A nanobody against a bacterial pentapeptide repeat protein

The surface this nanobody covers lies toward the amino-terminal end of a bacterial pentapeptide repeat-containing protein. It consists of a short helix and the neighbouring loops, where aliphatic side chains sit among polar and charged ones.

Target sequence: MANAEDLKKLTKSTACPNGDLTHANLRGVDLKGAQLKGANLMRADLAESILSEADLRGANLAGANLRGTNLEWVDLRGSDLDGADFTDANLRGAFLGGARICNTTMPDGRIKFTGCSKRPFLEEDITE

Starting nanobody: QVQLVESGGGLVQAGGSLRLSCAASGRTSSINLMGWYRQAPGKQRELVAAITNNDLPIYGDFVKGRFTISRGNAKNTVYLQMNSLSVEDTAVYYCAASVSKIIRLPGLSPSDFDYWGQGTQVTVSS

Here is the predicted structure of the unmutated complex.
């Protein structure tokens, strides 16, 4: 479950790097440009939210619900996308280098396993 | 099409607590956000707290852990638990509801809300 103080940080500033946002209920929330490097968003509900231009480098999005999410120009480099659901999401311009794509549902509904051997970035792997 | 009725206001001594309730009626299934604003004399309305239909709480900058927003079992009622009250908390407290599908963060403003209650007075004496 998400840490309450980290949820407060996110709602006040759209920034919560390395935060514990596991299972967070963020459906429909405008998080454009959010600073979420290394955040733990495992199984978070982000459906229909706006994450365009957000920094999610090294974030854990394993099992997250990202259906219908606006992810234009999002930075997902080195993130863990194992089991994440991007059905109907907009990934135009997204940066996905090094992301773990394993059992990941793509915007068109197709499930990919092309990155199952990738190791997500650790905090020390992410530079400012 | 949505009516909001507040209750729980009143007079309380500094350091005390109050719990405000807001009940929504009408087309409540379209509500995606409910919350509380307050307005002291001569001041603008300011966000106290809001809660999404998925129970994400959002607090104004002035709430430093003293207030808690929650939803009732029926989902069309929200509560504001106010602890450690001071005279600066004296204001009319308004319930508000939004049918917008997108919840702006940060900086919810009164214009983000479609329906308002009549307000309930909270007066904190020293």
């Amino acid at each position: 479950m998400a840490n309450a103080e980290d949820l407060k940080k996110l709602t006040k500033s759209t920034a919560c790097p390395n935060g514990d946002l596991t299972h967070a209920n963020l459906r429909g929330v405008d998080l454009k440009g959010a600073q979420l490097k290394g955040a733990n968003l495992m199984r978070a509900d982000l459906a229909e939210s706006i994450l365009s231009e957000a920094d999610l480098r090294g974030a854990n999005l394993a099992g997250a619900n990202l259906r219908g999410t606006n992810l234009e120009w999002v930075d997902l480099r080195g993130s863990d996308l194992d089991g994440a659901d991007f059905t109907d999401a907009n990934l135009r311009g997204a940066f996905l280098g090094g992301a773990r794509i394993c059992n990941t549902t793509m915007p068109d509904g197709r499930i990919k396993f092309t990155g199952c051997s990738k190791r997500p970035f650790l905090e020390e792997d992410i530079t400012e | 099409q949505v009516q909001l009725v507040e209750s729980g206001g009143g007079l309380v001594q500094a350091g005390g607590s109050l719990r405000l309730s807001c009940a929504a009626s009408g087309r409540t299934s379209s509500i995606n956000l409910m919350g509380w604003y307050r307005q002291a004399p001569g001041k603008q309305r300011e966000l106290v707290a809001a809660i999404t239909n998925n129970d994400l709480p959002i607090y104004g900058d002035f709430v430093k852990g003293r207030f808690t927003i929650s939803r009732g079992n029926a989902k069309n009622t929200v509560y504001l638990q106010m602890n450690s009250l001071s005279v600066e908390d004296t204001a009319v407290y308004y319930c508000a509801a939004s049918v917008s599908k997108i919840i702006r963060l940060p900086g919810l403003s009164p214009s983000d809300f479609d329906y308002w209650g009549q307000g309930t007075q909270v007066t904190v004496s020293s």

Residues are numbered sequentially along each chain, not by an antibody scheme. All the structures and binding outcomes here are computed, and none has been measured.

In the starting model, the binder's CDR2 places Asn54 against target Asn25, with a hydrogen bond involving the backbone, while its Leu56 meets target Leu26 and its Ile58 meets Thr11 of the target helix. In CDR3, Ile102 rests on target Asp30 and Ile50, and Ile103 pairs its main chain with that of target Gly28 and Asp30. Further along the loop, Leu105 lies against target Thr11 and Val29, and Pro106 against target Lys12. Each variant is made from the best design so far, the incumbent, and compared with it.

Changing leucine 56 to serine in CDR2 is predicted to impair binding. The leucine makes a hydrophobic contact with target Leu26, whereas the serine variant cannot be placed on the target with confidence. A small hydroxyl side chain probably leaves that nonpolar surface uncovered.

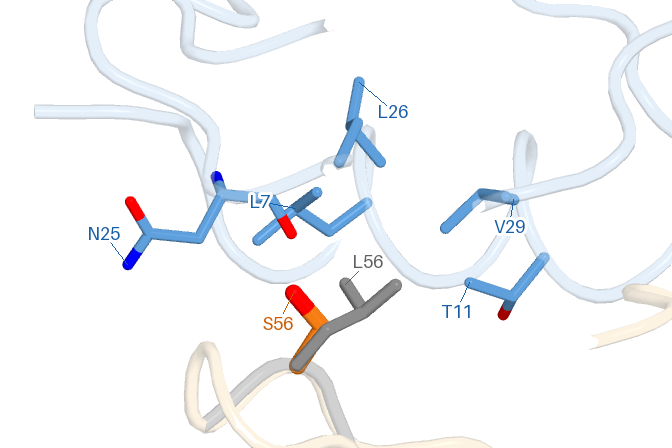
Leucine 56 to serine, overlaid on the incumbent's pose, with the old side chain in gray, the new one in orange and target Leu7, Thr11, Asn25, Leu26 and Val29 in blue. Dashes in these pictures mark polar contacts in a single prediction; only those that persist from model to model count as bonds in the text.

With isoleucine 103 to glutamate in CDR3, computed binding goes down. The isoleucine hydrogen-bonds through its main chain to target Gly28 and Asp30, and the variant has no reliable bound arrangement. Glutamate has the same backbone groups, but its negative charge may be unwelcome near target Asp30.

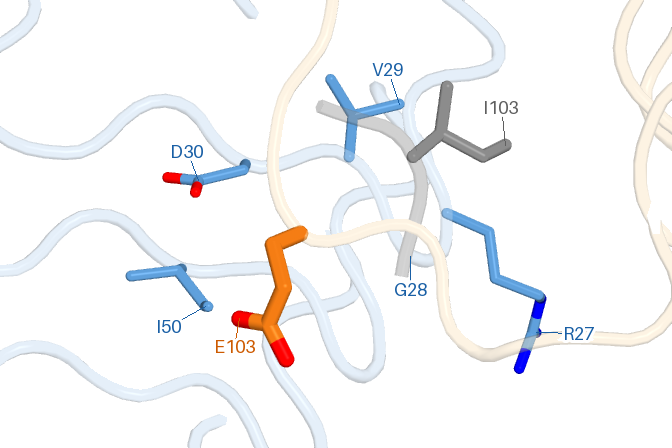
Isoleucine 103 to glutamate, overlaid on the incumbent's pose beside target Arg27, Gly28, Val29, Asp30 and Ile50.

Isoleucine 103 to leucine makes the modelled interaction weaker. The pairing with target Gly28 and Asp30 again gives way to an uncertain complex, although size and hydrophobicity are preserved, so charge cannot be the whole explanation here. Isoleucine branches at its beta carbon, which favors an extended backbone and may hold this segment ready to pair.

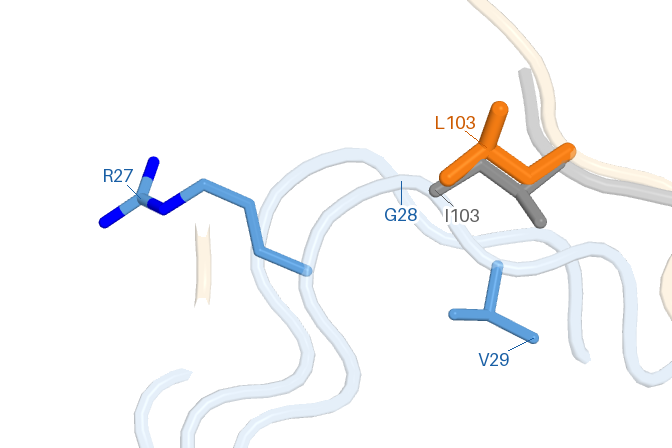
Isoleucine 103 to leucine, with target Arg27, Gly28 and Val29.

For isoleucine 103 to asparagine, the predicted effect is negative. No dependable pose emerges to replace the one with the main-chain hydrogen bonds. Glutamate, leucine and asparagine differ widely in chemistry but all lack the beta branch, which supports the inference that side-chain shape matters at this position.

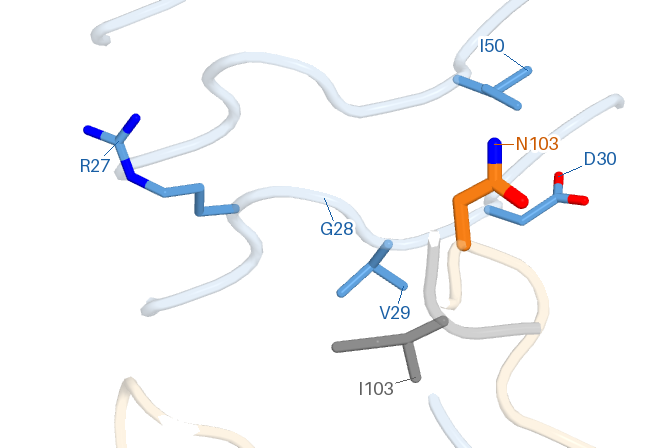
Isoleucine 103 to asparagine, overlaid on the incumbent's pose near target Arg27, Gly28, Val29, Asp30 and Ile50.

The variant carrying isoleucine 102 to phenylalanine, next door in CDR3, is predicted to bind more weakly. Isoleucine fits against target Asp30 and Ile50, but with phenylalanine the binder's position becomes doubtful. The ring may be too bulky for a site so close to the paired backbones.

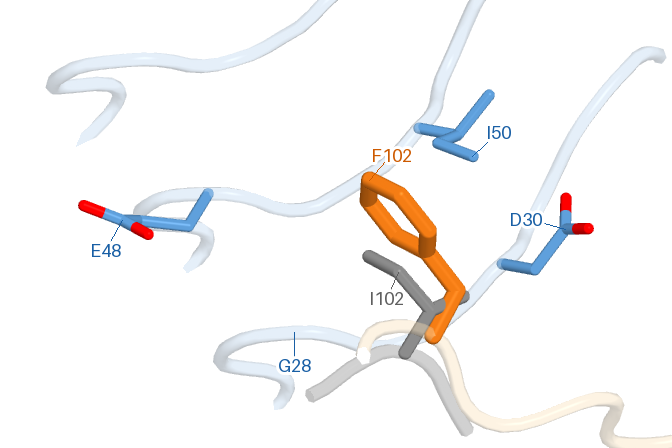
Isoleucine 102 to phenylalanine, with target Gly28, Asp30, Glu48 and Ile50.

Changing proline 106 to threonine in CDR3 is predicted to improve binding. Proline rests on target Lys12, and threonine keeps that contact while also reaching target Ser13. Removing the ring may let the loop settle against the end of the helix, where a small polar side chain suits its neighbours. This variant becomes the incumbent.

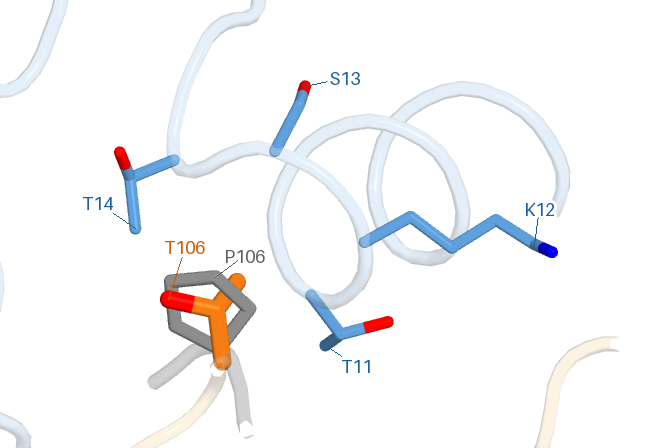
Proline 106 to threonine, with target Thr11, Lys12, Ser13 and Thr14.

With lysine 101 to tyrosine in CDR3, computed binding goes down sharply. The lysine only grazes target Gly28, yet the tyrosine variant finds no convincing pose. So slight a contact does not explain so large a loss, though an effect on the conformation of CDR3 is possible.

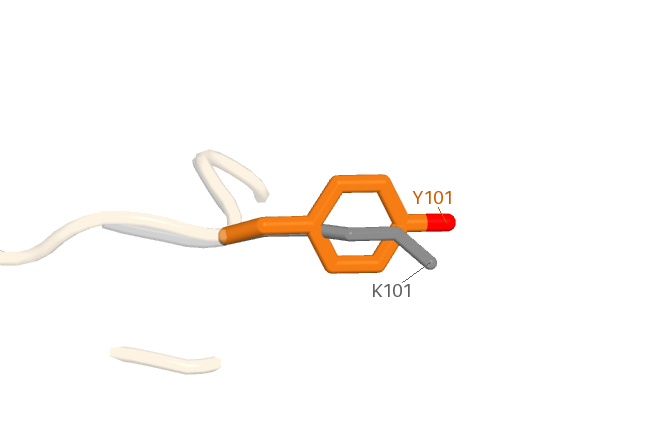
Lysine 101 to tyrosine, with no target residue close enough to draw.

Back in CDR2, leucine 56 to tyrosine has a strongly negative predicted effect. In the current incumbent the leucine leans on target Thr11, and with tyrosine the complex is no longer well defined. A long, rigid phenol probably fits poorly in the space beside the helix.

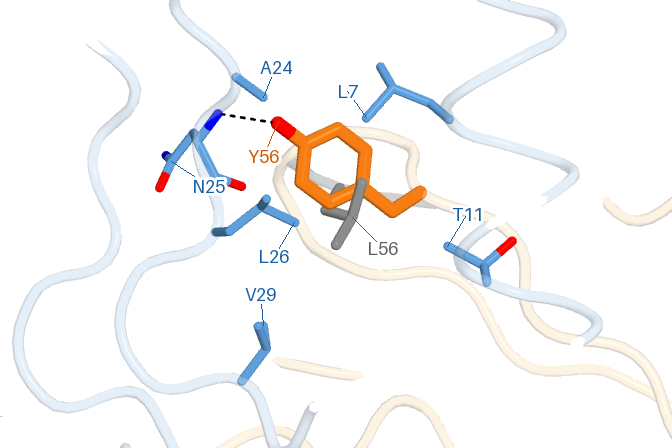
Leucine 56 to tyrosine, among target Leu7, Thr11, Ala24, Asn25, Leu26 and Val29.

The modelled interaction gets much weaker with leucine 56 to arginine. In place of the leucine's contact with target Thr11, there is no trustworthy arrangement to inspect. Arginine would bring both length and charge into a largely aliphatic patch, and either could be costly.

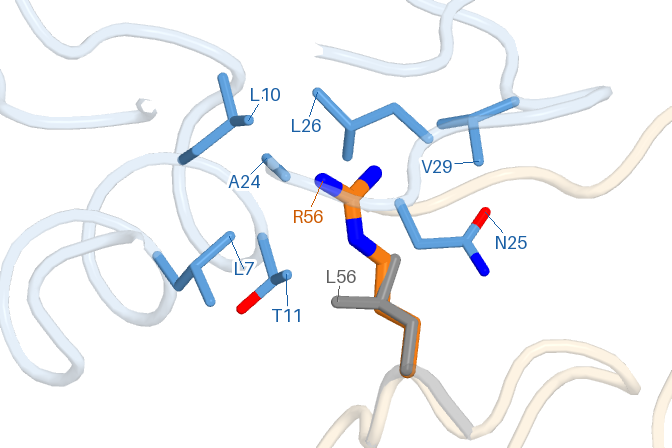
Leucine 56 to arginine, overlaid on the incumbent's pose among target residues including Leu7, Leu10, Thr11, Leu26 and Val29.

The variant with asparagine 54 to glycine in CDR2 is predicted to bind more tightly. The asparagine lies against target Asn25, which glycine hardly reaches, but binder Leu56 gains a contact with target Leu7 and binder Ile58 returns to target Thr11. Glycine tolerates unusual backbone angles and takes up little room, which may let the rest of CDR2 sit better on the helix. The substitution joins Thr106 in the incumbent.

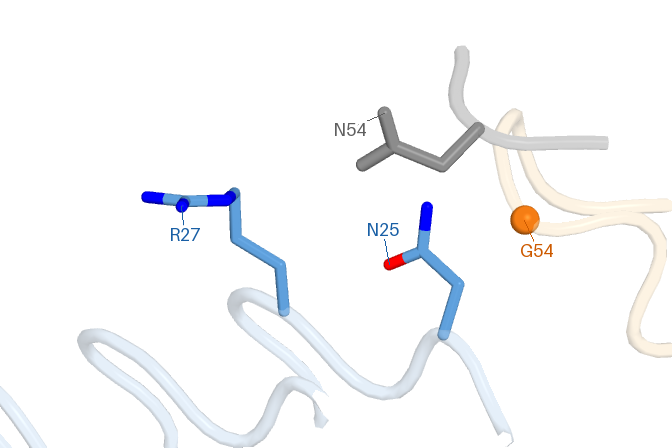
Asparagine 54 to glycine, with target Asn25 and Arg27.

Lysine 101 to arginine in CDR3 leaves computed binding about the same. Where lysine just brushes target Gly28, arginine forms a salt bridge with target Glu48. An ion pair at the rim of an interface often does little more than repay the cost of displacing water and ordering the side chains, and that may be the case here. The incumbent keeps its lysine.

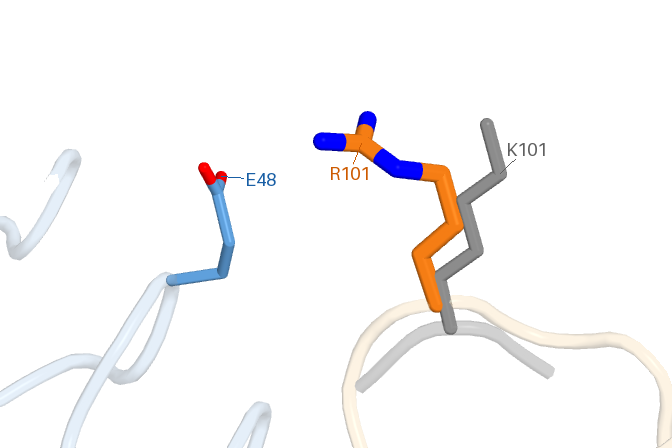
Lysine 101 to arginine, with target Glu48.

For proline 57 to threonine in CDR2, the predicted effect is roughly neutral. Both residues make only marginal contact with target Thr11. A salt bridge that the incumbent now has between binder framework Asp61 and target Lys12 is lost, with no evident net cost. The substitution is not carried forward.

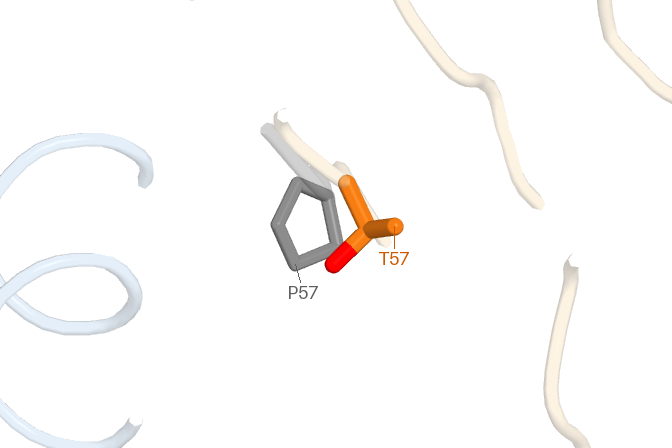
Proline 57 to threonine, with no target residue near enough to be shown.

Leucine 56 to phenylalanine is predicted to impair binding severely. By this point the leucine nestles among target Leu7, Thr11 and Leu26, whereas the phenylalanine variant has no settled placement. Since phenylalanine lacks the hydroxyl of tyrosine and also fares badly, the likely trouble with both is the size and flatness of the ring.

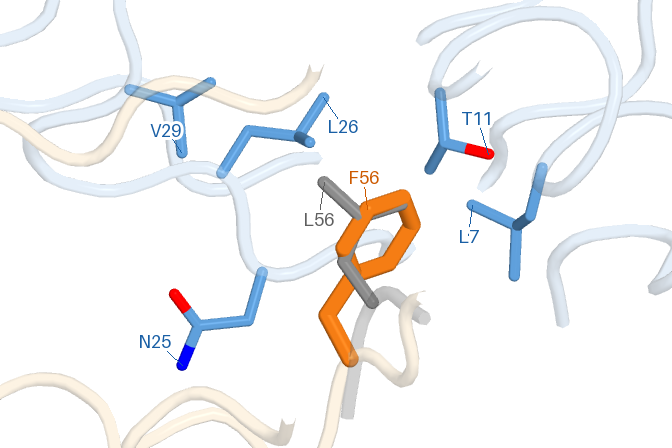
Leucine 56 to phenylalanine, with target Leu7, Thr11, Asn25, Leu26 and Val29.

With proline 57 to histidine, computed binding goes up. The proline's glancing contact with target Thr11 becomes a backbone hydrogen bond, while binder Ile58 loses its packing against that threonine and binder Asp61 its salt bridge to target Lys12. A freer backbone may help, but threonine also removes the proline ring without benefit, so the contacts do not fully explain the advantage of histidine. His57 enters the incumbent.

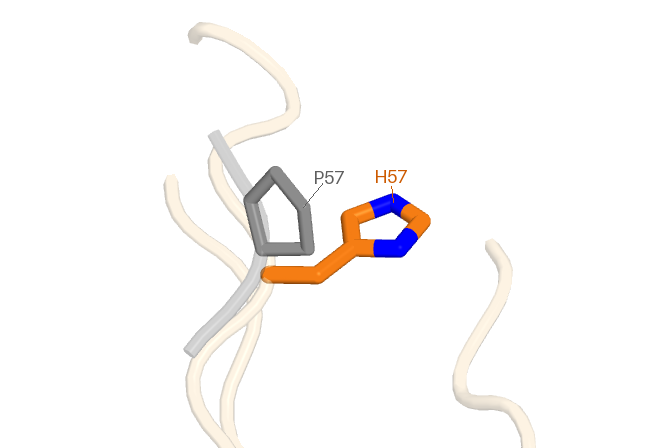
Proline 57 to histidine, with no target residue within drawing range.

Valine 99 to leucine in CDR3 leaves the modelled interaction essentially unchanged. Neither residue makes a persistent contact with the target, so the extra carbon is presumably accommodated away from the interface. Valine stays.

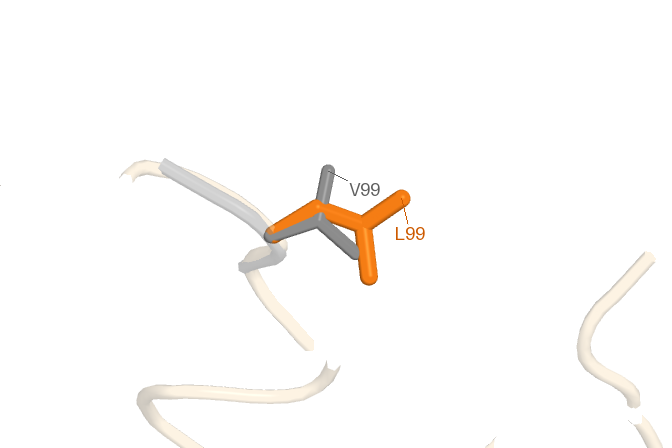
Valine 99 to leucine, with no target residue close enough to appear.

Changing leucine 56 to isoleucine is predicted to improve binding. The leucine touches target Thr11 and Leu26, while isoleucine lies against target Leu7 and Leu26. Binder His57 gives up its hydrogen bond, but Ile58 regains target Thr11, and target Lys12 picks up both a backbone hydrogen bond with binder Tyr59 and the salt bridge with binder Asp61. Moving the branch point seems to reseat this whole stretch along the helix, and the substitution is kept.

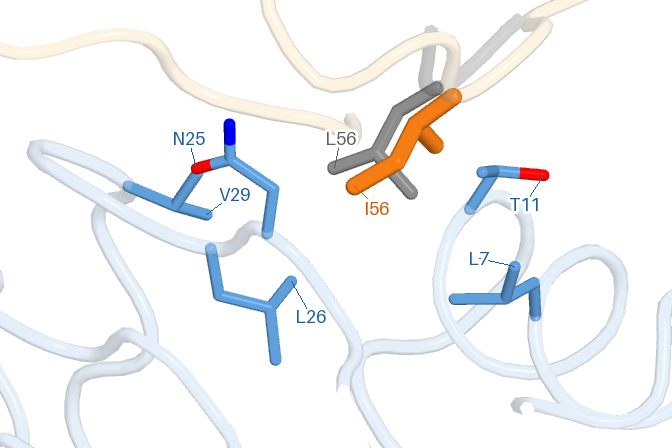
Leucine 56 to isoleucine, with target Leu7, Thr11, Asn25, Leu26 and Val29.

That variant is the best design overall. It combines asparagine 54 to glycine, leucine 56 to isoleucine, proline 57 to histidine and proline 106 to threonine. Its interface is modelled with confidence, and it is predicted to bind far more tightly than the starting nanobody.

Final sequence: QVQLVESGGGLVQAGGSLRLSCAASGRTSSINLMGWYRQAPGKQRELVAAITNGDIHIYGDFVKGRFTISRGNAKNTVYLQMNSLSVEDTAVYYCAASVSKIIRLTGLSPSDFDYWGQGTQVTVSS

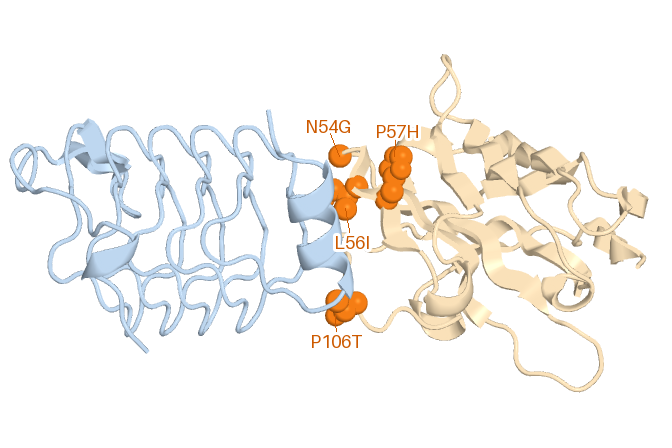
The whole final complex, with the target in pale blue, the binder in pale orange and the side chains that differ from the start as orange spheres.

Against this target, the predictions favor compact, branched side chains around a pairing of backbones. In CDR3, Ile103 supplies that pairing with target Gly28 and Asp30, and even leucine is a poorer choice there. Binder Ile102 covers target Gly28, Asp30 and Ile50, and the small, polar Thr106 ends up against the target stretch from Thr11 to Thr14. Binder Leu105 provides hydrophobic contact with target Leu10, Thr11 and Val29, although no variant tests it.

In CDR2, the models prefer a medium-sized aliphatic residue at position 56, with isoleucine the best of those tried against target Leu7 and Leu26. They also favor glycine at 54 and histidine at 57, perhaps for how they position the loop. Binder Ile58, Tyr59 and framework Asp61 complete the interface at target Thr11 and Lys12, but their individual worth is untested. The predictions argue against aromatic rings at binder positions 56, 101 and 102, against serine or arginine at 56, and against giving up the isoleucine at 103.